Scientist: The target is a Sel1 repeat family protein from Hyphomonadaceae.

Its sequence is: MPFADYSVDLATMLHSESAPEELYQAGLVYATGLNVEIDLIAAHKWFNLAALRGSEEAKAQRAEMAEMMSTDEVKQALQAAREWLKLMN

The starting minibinder is: HPSAEELQEILDPLQRERLDLQERVLKVYFKRLRKEKRRAAGEGGPNAAEEIAELKEERRELLGELGPVLARVNIIQAAQAALAAQ

Predicted starting complex, target first:
């Protein structure tokens, strides 16, 4: 069965009141690469935000992702998470 | 026409399957990347190429399962949205 295009901009659907599960799901989208290019910086950002909101699954994924990312990439992801929080709060 | 409750009863197991498949795709991907990193560093075992190929194929198979599940999730969610707009 052919893949349907599910590339929805999840960042525009997420907000300061989003559940940790929604943030975790955004991380999974960018980490798995179905209908979007894999983007570990974006995935780490969303897992970090989900982890801050209490997602235990996101904490585990964040740790594994950091093993595969450079120090600079992790810094970029952390900065992006902080920037998102400033805009949404 | 299914009710909102009937749609949710269909959606809940699909969402669990979607999450499971996504987490498995990610786990297989990280396992592959770790093996590729070790191989590039000269630390791969004698079967490294075959193990990496198996992990690439496993990821492909999981994505093949994930696409249709996600399509069904999106259809049910669209039906829920249409019902809520009434």
């Amino acid at each position: 069965m052919p893949f349907a295009d599910y590339s929805v901009d999840l960042a525009t659907m997420l907000h300061s009141e989003s559940a940790p599960e929604e943030l975790y799901q955004a991380g999974l989208v960018y980490a798995t690469g179905l209908n979007v290019e894999i983007d570990l910086i974006a995935a780490h950002k969303w897992f970090n935000l989900a982890a801050l909101r209490g997602s235990e699954e996101a904490k585990a994924q964040r740790a594994e992702m950091a093993e595969m990312m450079s120090t600079d990439e992790v810094k970029q992801a952390l900065q992006a998470a902080r920037e998102w929080l400033k805009l949404m709060n | 026409h299914p009710s909102a409750e009937e749609l949710q009863e269909i959606l809940d197991p699909l969402q669990r399957e979607r999450l499971d498949l996504q987490e498995r795709v990610l786990k297989v991907y990280f396992k592959r990347l770790r093996k590729e990193k070790r191989r590039a560093a000269g630390e791969g075992g004698p079967n490294a190429a075959e193990e990496i190929a198996e992990l690439k194929e496993e990821r492909r198979e999981l994505l093949g399962e994930l696409g249709p599940v996600l399509a069904r999730v999106n259809i049910i969610q669209a039906a829920q949205a249409a019902l809520a707009a009434q």

Colleague: All structures here, and all judgments of whether a mutation strengthens, weakens or preserves binding, are computed rather than measured.

Scientist: The first round is L26D, in the binder's first helix. How does it fare?

Colleague: It ranks far lower than the start. Leu26 rests against the target's Ala31, Phe47 and Gln61, whereas the aspartate variant has no reliable predicted placement. Burying a charge in such a largely nonpolar patch is probably too costly.

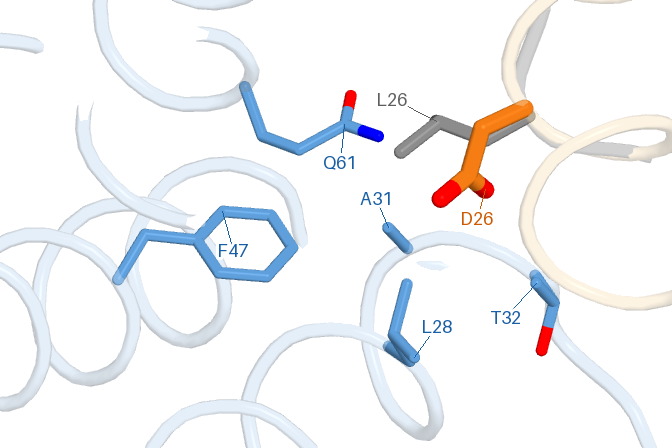
L26D laid onto the earlier design's pose near target Ala31, Phe47 and Gln61, with the old side chain gray, the new one orange and target residues blue. Throughout, dashed lines are the polar contacts of just the one model drawn; the text follows the consensus of the predictions, so the two can differ.

Scientist: What about A71L, in the second helix?

Colleague: That is predicted to be harmful. Ala71 lies against the target's Tyr6, and with leucine the modelled complex becomes uncertain. There may be room for only a small side chain beside that ring.

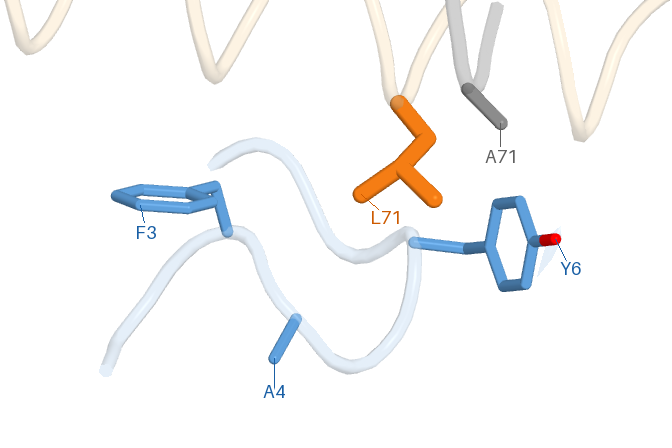
A71L beside target Phe3, Ala4 and Tyr6.

Scientist: And L63Y, on the same helix?

Colleague: It ranks lower, so the start remains the current lead. Tyrosine keeps leucine's contact with target Leu34, reaches target Phe3 and hydrogen bonds to the backbone of target Thr32. However, binder Arg18 loses target Gln25, and binder Gln22 trades target Thr32 for Leu34. The larger ring may gain its contacts at the expense of the first helix's fit.

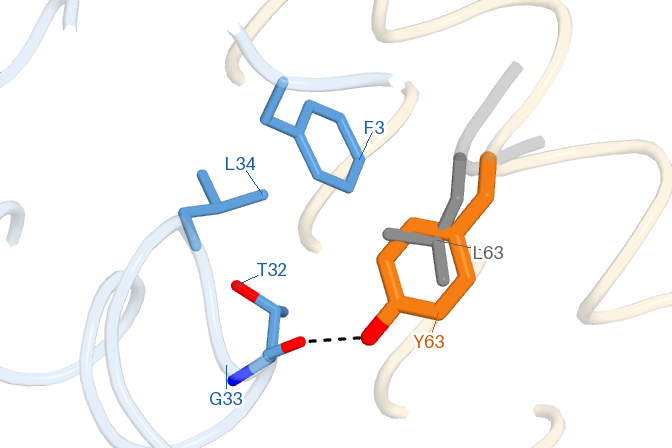
L63Y among target Phe3, Thr32, Gly33 and Leu34.

Scientist: What does L19K do in the first helix?

Colleague: It ranks far higher and becomes the current lead. Leu19 only grazes the target's Gln25 and Leu28. Lysine forms salt bridges with target Glu21 and Glu57 and lies against target Tyr24. Its hydrocarbon stem and positive tip seem well matched to an aromatic ring with acidic neighbours. Binder Glu23 now sits near the similarly charged target Glu57, but any repulsion is apparently outweighed.

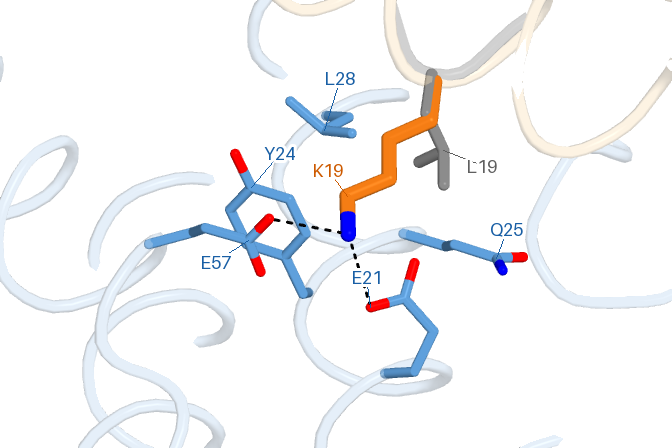
L19K with target Glu21, Tyr24, Gln25, Leu28 and Glu57.

Scientist: With Lys19 in place, how does F30L compare?

Colleague: It is predicted to be helpful and is carried forward. Phe30, in the first helix, contacts the target's Glu64, Met65 and Met68. Leucine gives up Met68 but keeps the others, while binder Leu26 gains contact with target Met65. A smaller side chain may let the neighbouring helices settle together better.

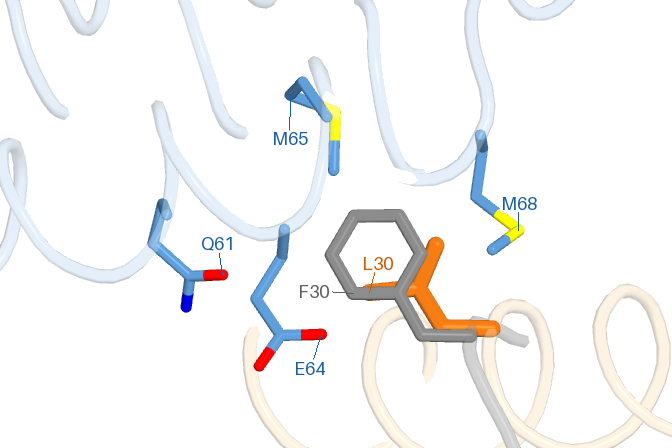
F30L facing target Gln61, Glu64, Met65 and Met68.

Scientist: Next is V25N, also in the first helix.

Colleague: This ranks lower than the current lead, L19K+F30L. Both valine and asparagine touch the target's Thr32, so the contacts don't explain the drop. Asparagine is more polar and generally a poor helix former, and either property could contribute.

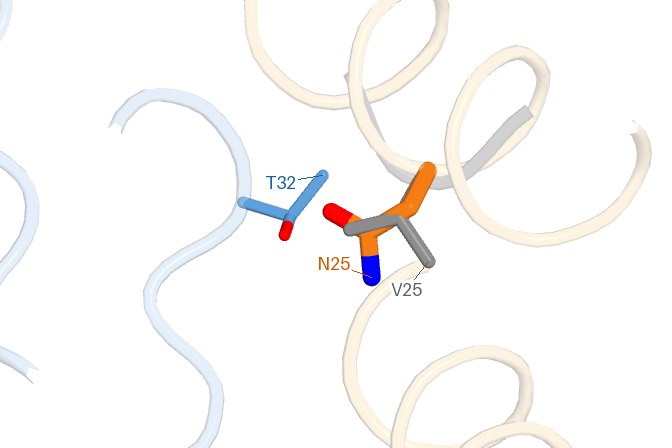
V25N next to target Thr32.

Scientist: How does E23M turn out?

Colleague: It is predicted to be very harmful. From the first helix, Glu23 hydrogen bonds to the target's Tyr24 and nestles against both that ring and target Leu28. Methionine removes the negative charge near target Glu57, yet the variant cannot be placed with confidence. The hydrogen bond plausibly matters more than relief from that repulsion.

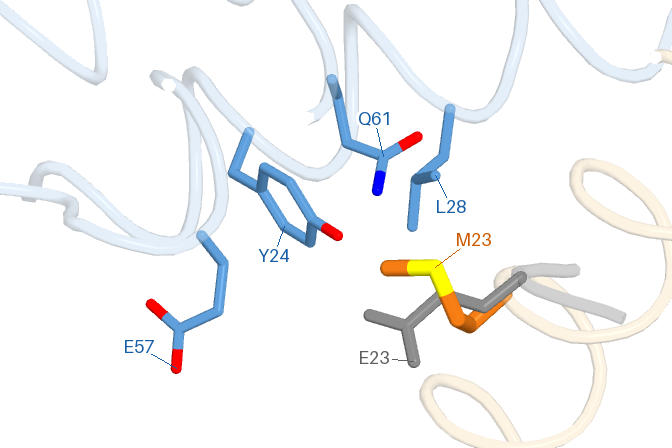
E23M near target Tyr24, Leu28, Glu57 and Gln61.

Scientist: And Q15H, earlier along that helix?

Colleague: The ranking is about the same, and the current lead keeps glutamine. Gln15 only brushes the target's Gln25, and histidine makes no lasting contact. The position seems peripheral, with little to lose in this exchange.

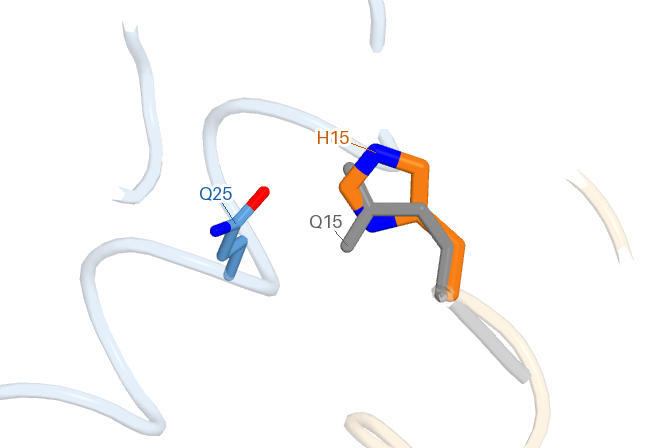
Q15H alongside target Gln25.

Scientist: What happens with K19H?

Colleague: It ranks far lower. Lys19 pairs with the target's Glu21 and Glu57, and histidine leaves no dependable model of the complex. Being shorter and mostly uncharged at neutral pH, histidine is unlikely to replace those salt bridges.

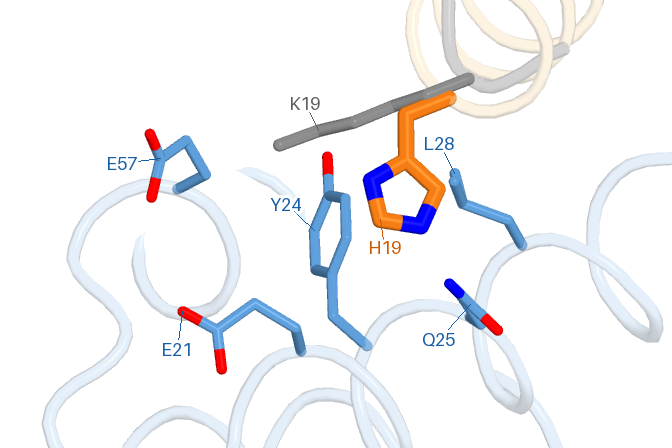
K19H with target Glu21, Tyr24 and Glu57.

Scientist: This round moves to the second helix with R59S.

Colleague: That mutation is predicted to be strongly harmful. Arg59 hydrogen bonds to the backbone of the target's Thr32, where a helix gives way to a loop. With serine, the binder's placement is uncertain. Serine can also donate a hydrogen bond, but probably cannot span the distance.

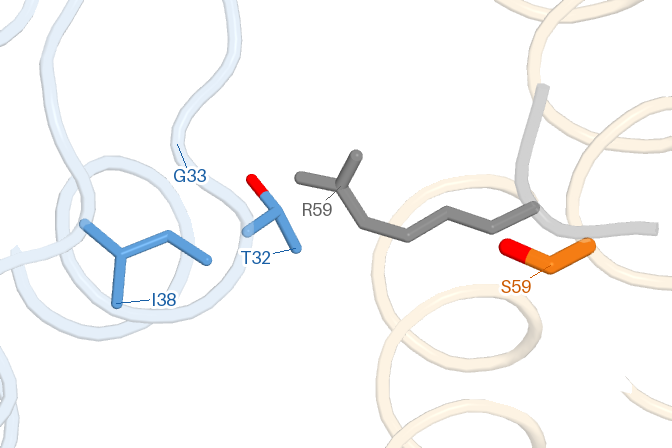
R59S near target Thr32, Gly33 and Ile38.

Scientist: Back on the first helix, where does K19Y rank?

Colleague: Far lower than the current lead, with no trustworthy bound arrangement. Tyrosine could in principle lean on the target's Tyr24 as lysine does, but it offers no positive charge to target Glu21 and Glu57. Together with leucine and histidine, it points to charge as lysine's likely advantage.

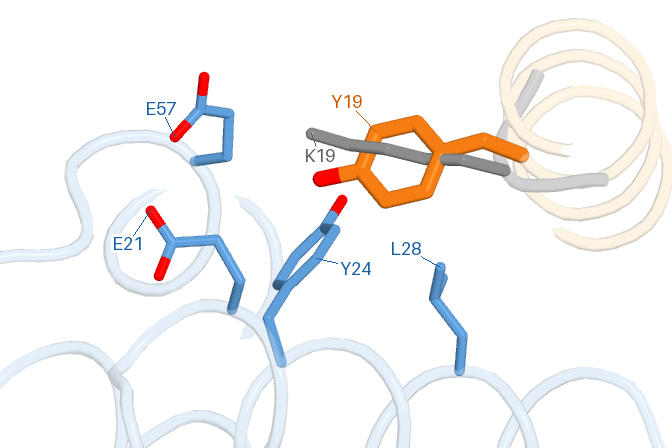
K19Y beside target Glu21, Tyr24, Leu28 and Glu57.

Scientist: What about the neighbouring mutation, R18T?

Colleague: It is predicted to be harmful. Arg18 lies against the target's Gln25, while threonine finds no steady partner. Binder Gln22 also loses target Thr32, and binder Leu70 loses target Leu34. The long arginine may help seat the binder, with effects beyond its own contact.

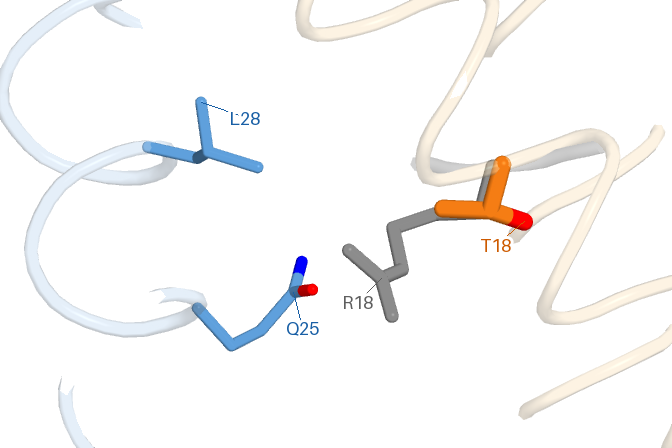
R18T facing target Gln25 and Leu28.

Scientist: How does R59V fare?

Colleague: It ranks far lower, and the prediction settles on no convincing complex. Valine's side chain cannot reproduce arginine's hydrogen bond to the backbone of target Thr32. Since short polar and short nonpolar replacements both fare badly, this position probably needs reach as well as a donor group.

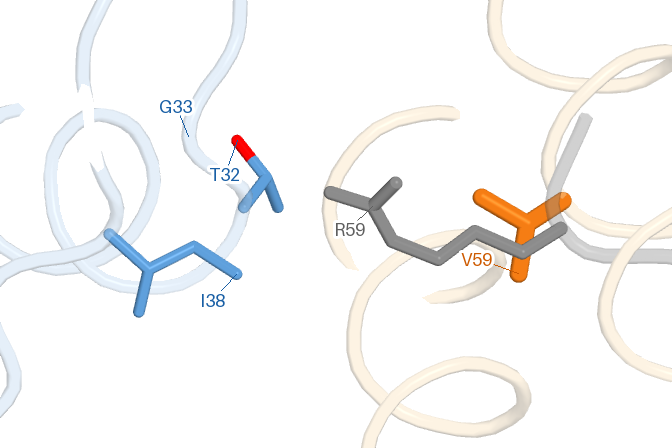
R59V with target Thr32, Gly33 and Ile38.

Scientist: And L70Q, farther along the second helix?

Colleague: This one ranks far higher and joins L19K+F30L in the current lead. Glutamine touches the target's loop residue Leu34, just as leucine does. The new interaction is elsewhere, a hydrogen bond between binder Gln22 and target Gln25. A polar side chain may suit the loop's edge and allow a small shift in seating, though the local contacts don't explain so large a gain.

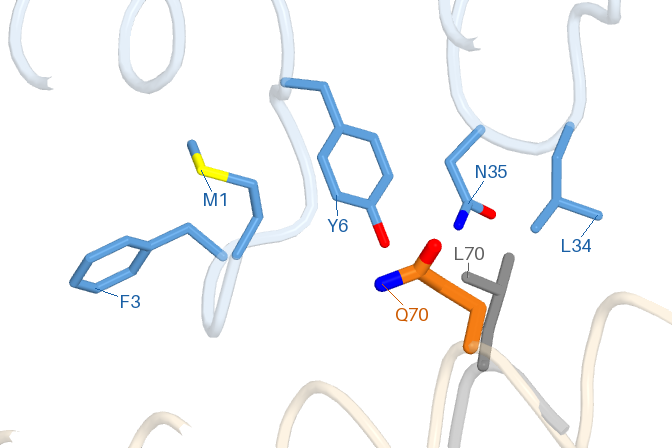
L70Q among target Met1, Phe3, Tyr6, Leu34 and Asn35.

Scientist: On that background, what does L26V do?

Colleague: It is predicted to be harmless, ranking about level, and Leu26 stays. Leucine here contacts the target's Ala31 and Met65. Valine keeps only Ala31, and binder Gln22 loses its contact with target Thr32. Compared with aspartate on the starting design, this suggests that nonpolar character matters more than exact size.

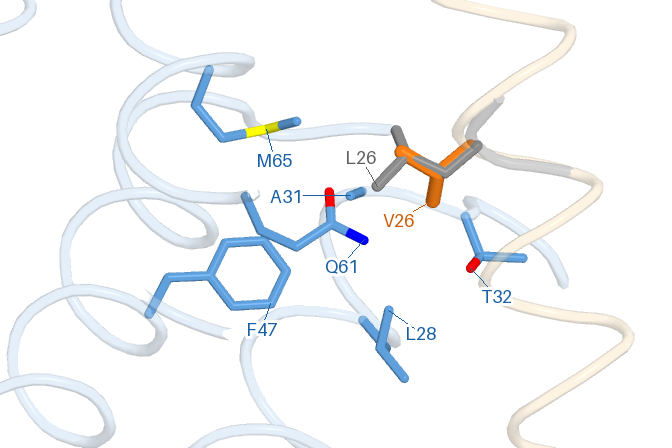
L26V near target Ala31, Thr32, Phe47 and Met65.

Scientist: How about E23D?

Colleague: It ranks lower. Aspartate loses glutamate's hydrogen bond to the target's Tyr24 and its packing against target Tyr24 and Leu28, yet stays close to the negative target Glu57. Binder Lys19 also loses its salt bridge with target Glu21. Shortening the side chain seems to keep the repulsion while removing what compensates for it.

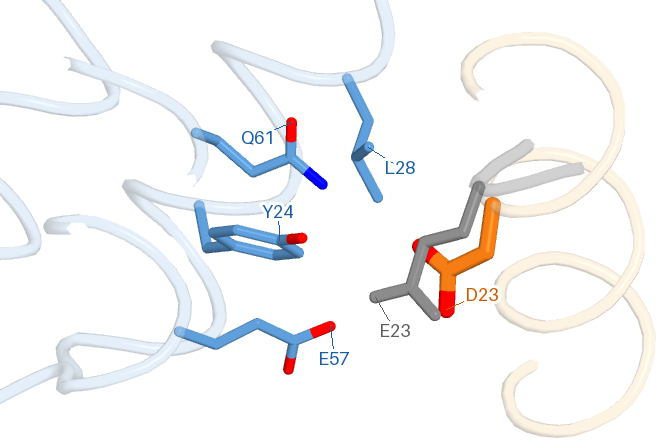
E23D beside target Tyr24, Leu28, Glu57 and Gln61.

Scientist: Which design ranks highest overall?

Colleague: L19K+F30L+L70Q, which ranks far higher than the start and has a confidently predicted interface.

Its sequence is: HPSAEELQEILDPLQRERKDLQERVLKVYLKRLRKEKRRAAGEGGPNAAEEIAELKEERRELLGELGPVQARVNIIQAAQAALAAQ

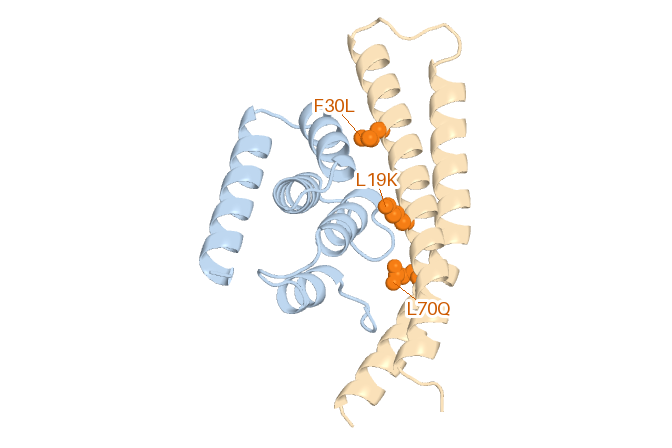
The whole final complex, with the target pale blue, the binder pale orange and the side chains of L19K+F30L+L70Q as orange spheres.

Scientist: So what does this target want from a binder?

Colleague: On the binder's first helix, the predictions favor a long, positive side chain at position 19, facing target Glu21 and Glu57, and glutamate at 23 to reach target Tyr24. They also favor arginine at 18 and nonpolar residues at 25, 26 and 30. Position 26 accepts leucine or valine, while 30 does better with leucine than phenylalanine. Binder Arg34 forms modelled salt bridges with target Glu64 and Glu67, though no mutation tests their importance.

On the second helix, they favor arginine at 59 to reach the backbone of target Thr32, leucine at 63 and glutamine at 70 against target Leu34, and a small alanine at 71.

They count against a negative charge at 26, asparagine at 25, neutral residues at 19, methionine at 23, shorter side chains at 18, 23 or 59, and extra bulk at 63 or 71.